Designing a minibinder against a DUF7674 family protein

A surface that mixes greasy and charged side chains poses a double problem: a binder must cover the nonpolar parts without stripping water from charges it cannot pair. The site considered here, a stretch of helices and loops on a DUF7674 family protein from Shewanella sedimentimangrovi, is such a surface. All structures and binding effects below are predicted by computation, not measured at the bench.

Target sequence: MINIDESLKMLSKTYPGFRDAFAKNAESWISNDGEFLYYILMSDLSNLLIKNISEGNYENTEELFLLVETLLSEGDEYVSNLISVGFLESLQNQTTVEPKYWAPLIGRQAVSFCKARDEFQGIKIEHYR

Starting binder, 66 residues: MTLREFLDEMLREFPGELTNAQKREFIVRWNRRLEEAEANGRLTEEDRRAVEEADEFIDRILFGRN

Predicted structure:
Amino acid sequence: MINIDESLKMLSKTYPGFRDAFAKNAESWISNDGEFLYYILMSDLSNLLIKNISEGNYENTEELFLLVETLLSEGDEYVSNLISVGFLESLQNQTTVEPKYWAPLIGRQAVSFCKARDEFQGIKIEHYR
Amino acid sequence: MTLREFLDEMLREFPGELTNAQKREFIVRWNRRLEEAEANGRLTEEDRRAVEEADEFIDRILFGRN
């Protein structure tokens, strides 16, 4: 199973700019006590993706969402939670672009999570495959 | 001080296995120095090799692998 360190390395290779985000933001995601705050990194990834989409830049977006599917299926329980509750939830909370610009692009397992979360929160389901 | 020399001093200051607080300090100090150098406009070939080496080191201390 894929662990957290492996997942971050894979994400950094797959989605340009993500490695810069966590390398430059060490002050925010590594606490003064040395705790790694991985959920902050997932928020940064979703912000980066949404910023790129808002600029019309879909480069590496398909590859990122294919990796998300791999991490949801082959990741350990910490990775699976990090991707779903961290990244996908953060993506759903974004308001800069309408969901129609990213929701059709996510894979089957991501759609299942996002639909379940939307239903639990009473949000109407939009533009998923 | 060149980026090469700065990196060499940083690596001497942080020998062996780093605590997460030391990893944070290394990354923050390196990024500040690199931004300063890039603002001054000219990275030599030696400086570019130092940047590549620092990137590899940062990846190792964050992910624990080569």

Each trial mutates the baseline, meaning the best design so far. The first baseline is the starting binder, which has no reliably predicted position on the target.

Trial 1 makes A21G in the binder's second helix and L62Q in its third. Predicted affinity falls, and both are dropped. Glycine tends to loosen helices and glutamine is much more polar than leucine, but neither design docks convincingly, so contacts cannot explain the result.

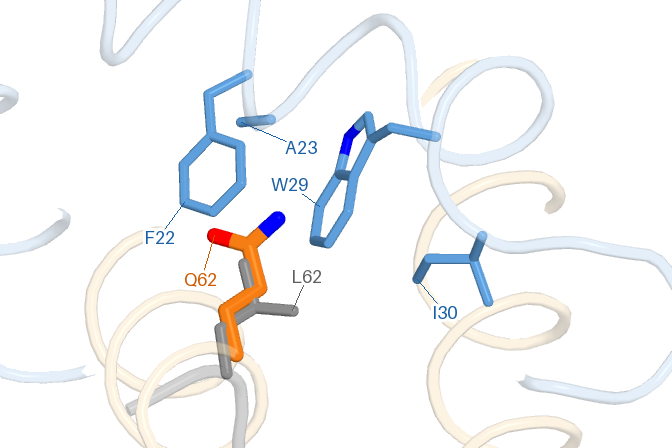
L62Q near target Phe22, Ala23, Trp29 and Ile30, with the old side chain gray, the new one orange and target residues blue. Here and below, any dashes link polar atoms that lie close in one sampled model; only those that persist from model to model count as bonds in the text.

Trial 2 makes I27L and N31Y, both in the second helix. The result is a predicted gain, and the pair enters the baseline. A credible complex now emerges: binder Leu27 rests on target Ala26, while binder Tyr31 lies against target Ala23 and Lys24 and hydrogen-bonds to Arg19. Small alanines leave room for larger partners, and tyrosine offers both a ring and a polar tip, though either mutation could be responsible.

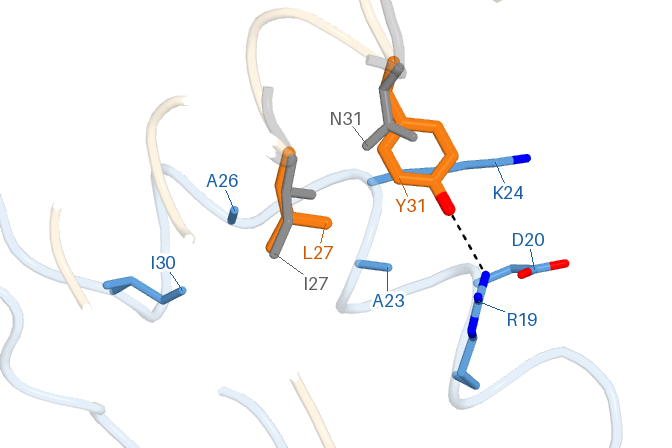
N31Y and I27L with target Arg19, Asp20, Ala23, Lys24, Ala26 and Ile30.

Trial 3 tests I58D and F63K in the third helix. Predicted affinity falls sharply, so neither stays. Binder Ile58 only grazes target Arg19 in the baseline, but Phe63 nestles among target Leu8, Lys9, Ser12, Arg19 and Phe22. With both replaced by charges, the complex is no longer reliably placed, plausibly because charges are costly to bury.

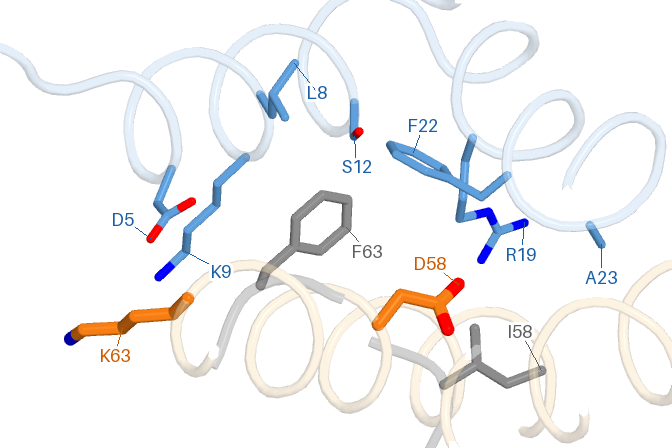
F63K and I58D with target residues including Leu8, Lys9, Arg19 and Phe22.

Trial 4 makes A21V alone, in the second helix. Predicted affinity rises, and valine is kept. The alanine only skims target Asn32 and Gly34, whereas valine packs against Asp33 in the same loop. Its extra carbons probably close a small gap at the interface edge.

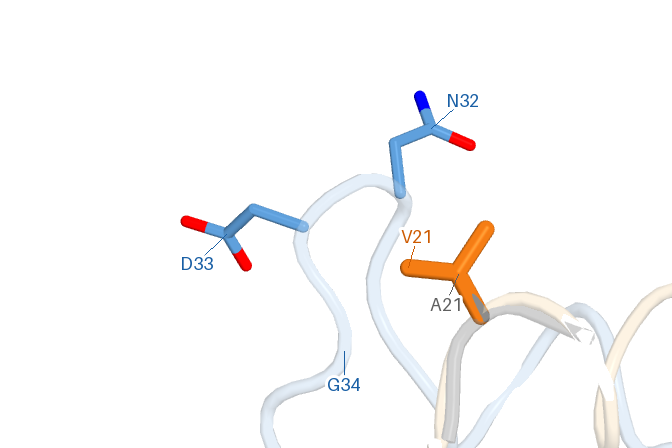
A21V beside target Asn32, Asp33 and Gly34.

Trial 5 combines L34K in the second helix with D55N in the third. This brings a predicted gain, and both carry forward. Binder Leu34 has no lasting partner, but lysine forms a salt bridge with target Asp20. At binder position 55, asparagine merely leans on target Arg19, giving up the aspartate's salt bridge and backbone hydrogen bond.

The neighbors adjust too. Binder Arg24, Leu27 and Tyr31 gain packing on target Ala26, Ala23 and Asp20, respectively, while Tyr31 loses its hydrogen bond and Val21 its Asp33 contact. The new charge pair and the repacking may outweigh these sacrifices.

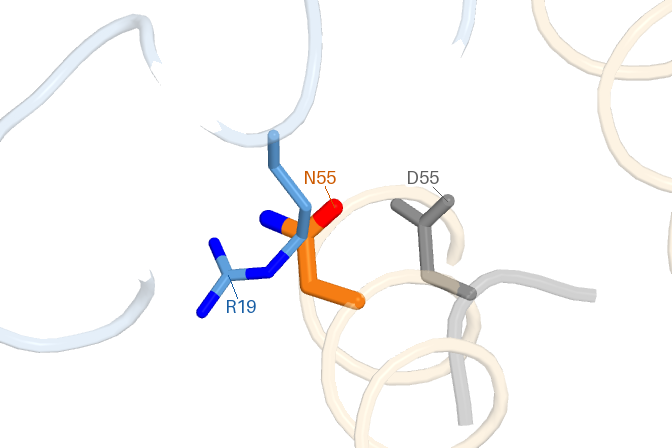
D55N beside target Arg19.

Trial 6 makes I58N, D59Y and F63Y in the third helix. A large predicted loss follows, and all are discarded. Binder Asn58 gives up isoleucine's packing on target Arg19 and Phe22. Binder Tyr59 touches Arg19 but cannot replace aspartate's salt bridge to it, and the old hydrogen bond to target Ser12 goes too. Binder Tyr63 retains most of phenylalanine's packing and adds hydrogen bonds to target Ser12 and the Leu8 backbone. New hydrogen bonds need not pay for lost packing, since they replace bonds to water.

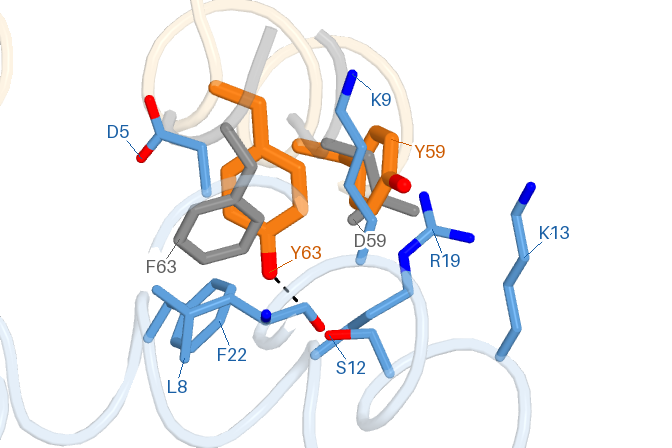
F63Y and D59Y with target residues including Leu8, Lys9, Ser12, Arg19 and Phe22.

Trial 7 pairs E56R in the third helix with R65N in the tail. Predicted affinity falls, leaving the baseline unchanged. Binder Glu56 brushes target Lys13, which an arginine may repel, and position 65 has no stable partner either way. Binder Arg24, Ile58 and Asp59 also each give up a contact, suggesting a small shift in docking.

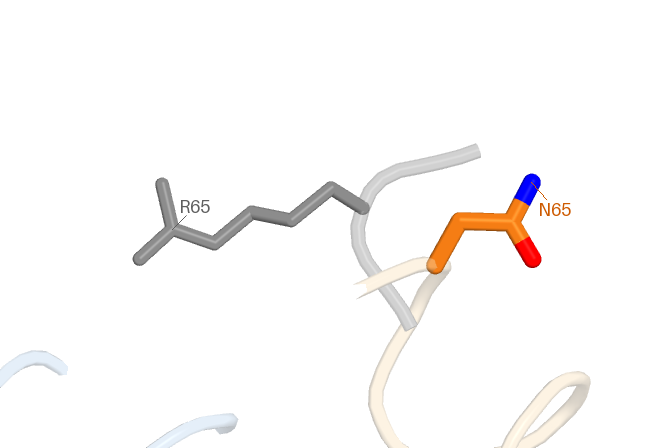
R65N, with the old binder overlaid on the new pose and no target residue close enough to draw.

Trial 8 makes N20R in the second helix together with F63L. The predicted loss is large, and neither is kept. Binder Arg20 still touches target Gly34 and Phe36, but trades asparagine's hydrogen bond to the Gly34 backbone for one to Tyr38. Binder Leu63 meets target Glu6 and Lys9, abandoning Asp5, Leu8 and Phe22, and binder Leu62 leaves target Phe36. Leucine is hydrophobic but may be too small to stand in for the ring.

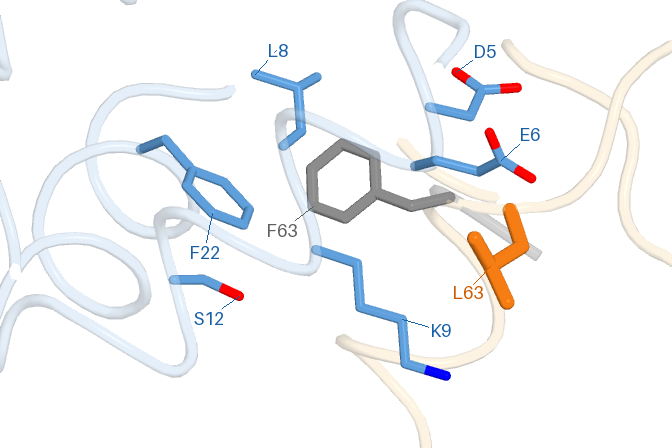
F63L with target residues including Glu6, Leu8, Lys9 and Phe22.

Trial 9 introduces R24Y and V28M in the second helix. Predicted affinity falls steeply, and the baseline stands. Binder Arg24 normally stretches across target Ala26, Glu27 and Ile30, hydrogen-bonding to the Ile30 backbone and Asn32, while binder Val28 touches target Glu27. The mutant has no dependable docking position. Tyrosine probably cannot copy arginine's flexible reach and multiple donors, although methionine may share the blame.

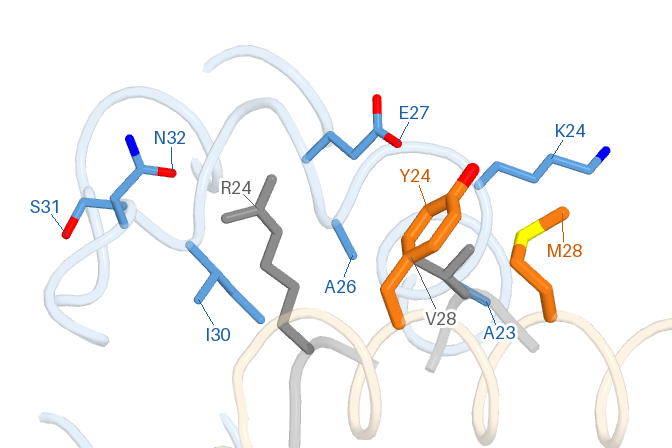
R24Y and V28M with target residues including Ala26, Glu27, Ile30 and Asn32.

Trial 10 makes K23D in the second helix and E56Q in the third. Both are dropped after a large predicted loss. Only faint contacts vanish directly, binder Lys23 with target Phe36 and binder Glu56 with target Lys13, though binder Arg24, Ile58 and Asp59 suffer as in trial 7. Both trials remove the negative charge at 56, which may matter, but the contacts do not explain so large an effect.

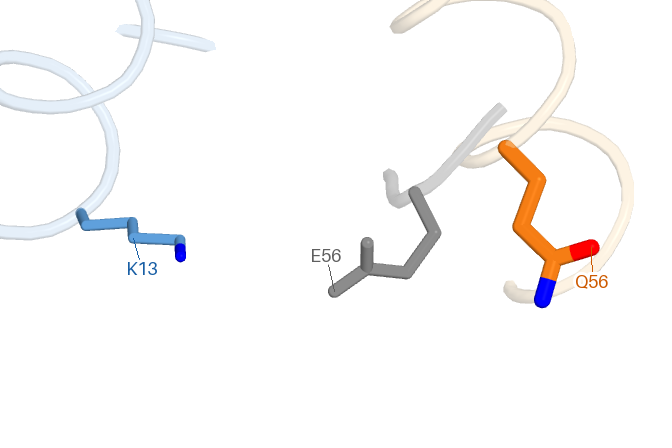
E56Q beside target Lys13.

Trial 11 combines L27A, I58P and L62Q. Predicted affinity falls a long way, and none is retained. Binder Ala27 no longer reaches target Ala26, Pro58 keeps target Phe22 but loses Arg19, and Gln62 forfeits leucine's contacts with target Phe22, Trp29 and Phe36. The salt bridge to target Asp20 also breaks. Thinner hydrophobic packing and a helix-disrupting proline are both likely contributors.

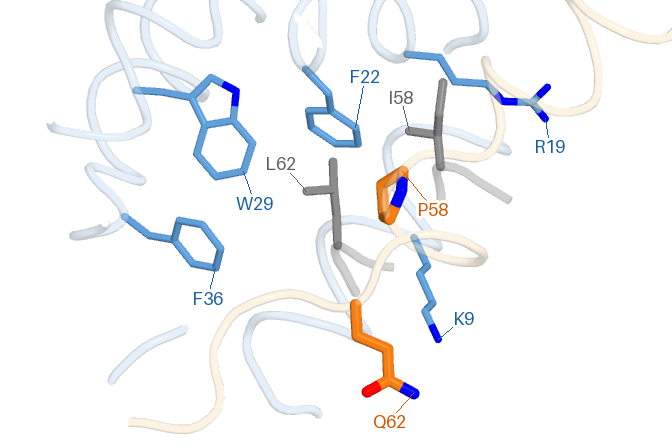
L62Q and I58P with target Lys9, Arg19, Phe22, Trp29 and Phe36.

Trial 12 changes the binder's loops with P15S, R42P and R65A. Predicted affinity rises, and all join the baseline. Positions 15 and 42 have no persistent target contact before or after, while the backbone of binder Ala65 gains a hydrogen bond to target Lys9. Removing a positive charge near that lysine might help, but asparagine also removes it in trial 7 without a gain. Effects on the binder's own shape remain possible.

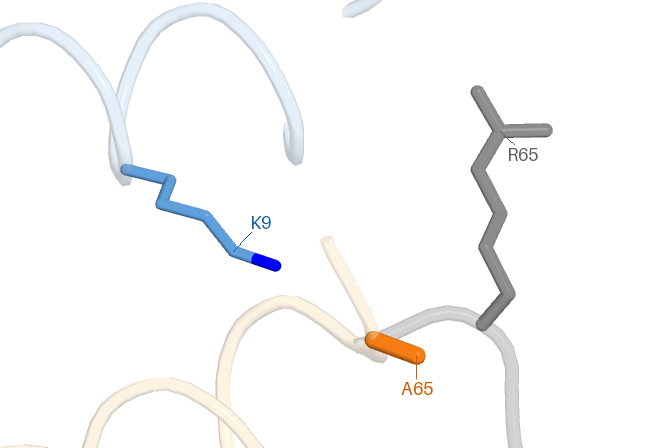
R65A beside target Lys9, with the old binder overlaid on the new pose.

Trial 13 makes K34L alone, restoring the original residue. It produces a large predicted loss, so lysine stays. The salt bridge to target Asp20 disappears, along with binder Tyr31's packing there, binder Leu27's on target Ala23 and a salt bridge between binder Glu56 and target Lys13. New hydrogen bonds from binder Tyr31 and Asn55 to target Arg19 do not compensate. This single change shows that Lys34 matters in the model, perhaps by holding its neighbors in register.

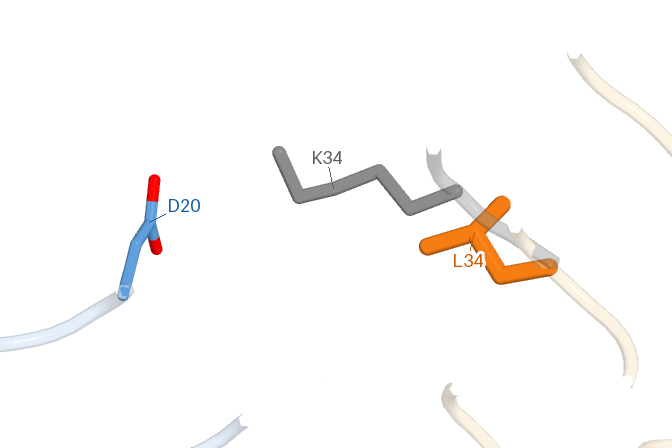
K34L beside target Asp20.

Trial 14 tests V21H. Predicted affinity is essentially unchanged, and valine remains. By now the valine only brushes target Ser31, Asn32 and Gly34, while histidine hydrogen-bonds to the Asn32 backbone. This edge position seems to accept either kind of contact.

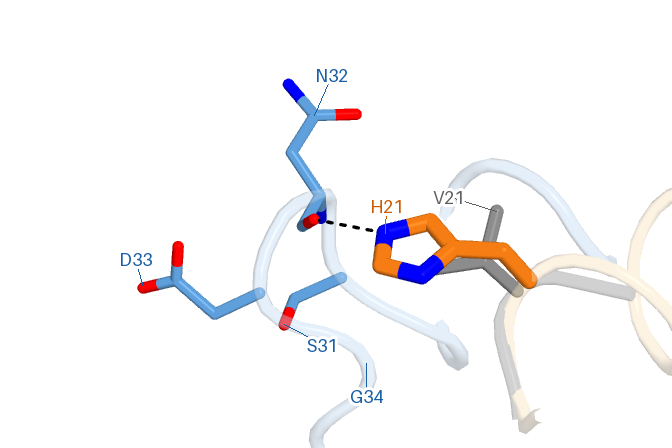
V21H beside target Ser31, Asn32, Asp33 and Gly34.

Trial 15 makes F6Q in the first helix and N40A in the second. There is no clear predicted gain or loss, and neither is adopted. This fits the contacts, since neither position engages the target consistently in either version.

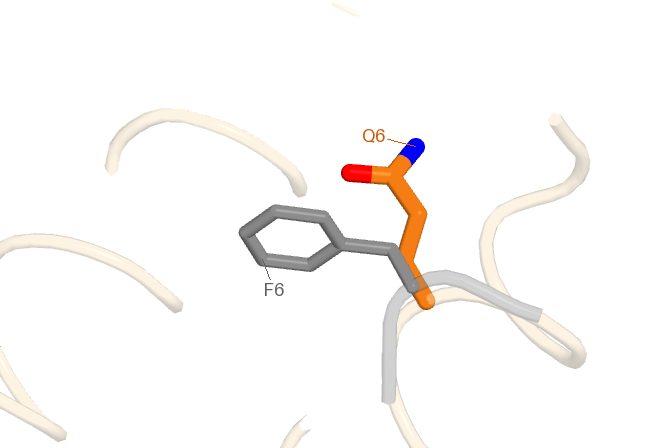
F6Q, with no target residue close enough to draw.

Trial 16 pairs N20F with F63L. Predicted affinity falls heavily, and both are rejected. Binder Phe20 spreads over target Ile30, Gly34, Glu35 and Phe36 but loses the hydrogen bond to the Gly34 backbone. Binder Leu63 only grazes target Asp5 and Lys9, and binder Leu62 leaves target Trp29 and Phe36. The resemblance to trial 8 casts suspicion on F63L, but both trials also remove Asn20.

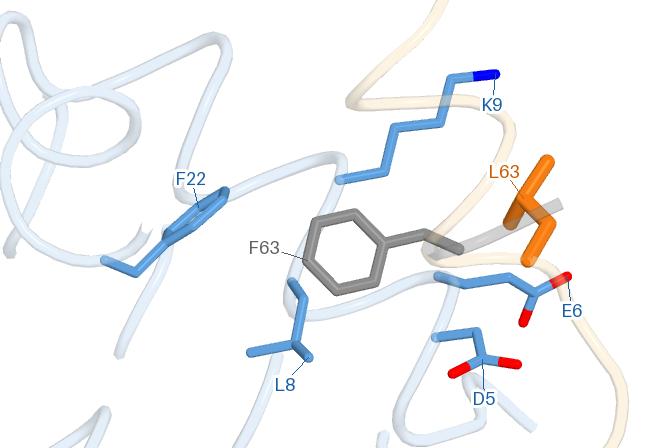
F63L with target Asp5, Glu6, Leu8, Lys9 and Phe22.

The best design overall comes from trial 12 and carries P15S, A21V, I27L, N31Y, L34K, R42P, D55N and R65A. Its predicted affinity is far above that of the start, and its interface is modelled with confidence.

Final binder: MTLREFLDEMLREFSGELTNVQKREFLVRWYRRKEEAEANGPLTEEDRRAVEEANEFIDRILFGAN

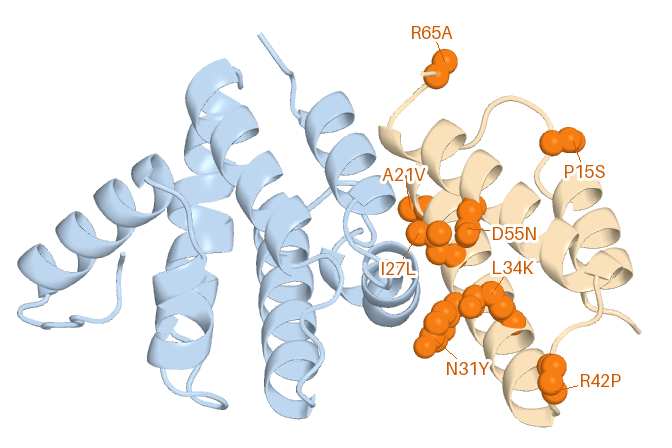
The final complex, with the target pale blue, the binder pale orange and side chains that differ from the start as orange spheres.

For this target, the predictions favor hydrophobic side chains gathered around its Phe22: binder Ile58, Leu62 reaching to target Trp29 and Phe36, and a Phe63 ring reaching to target Leu8 and Lys9. Binder Leu27 and Tyr31 extend the packing over target Ala23 and Ala26. Around this core, they favor complementary charges, with binder Lys34 facing target Asp20, binder Glu56 facing target Lys13, and binder Asp59 facing target Lys13 and Arg19. Binder Asn20 and Arg24 donate hydrogen bonds to the target's loop, and the backbone of binder Gly64 and Ala65 meets target Lys9.

The predictions argue against smaller, polar or charged replacements in the hydrophobic core, proline at binder position 58, and removing these charges or loop-binding donors. The evidence is most direct for Lys34, because most other positions change only in combination.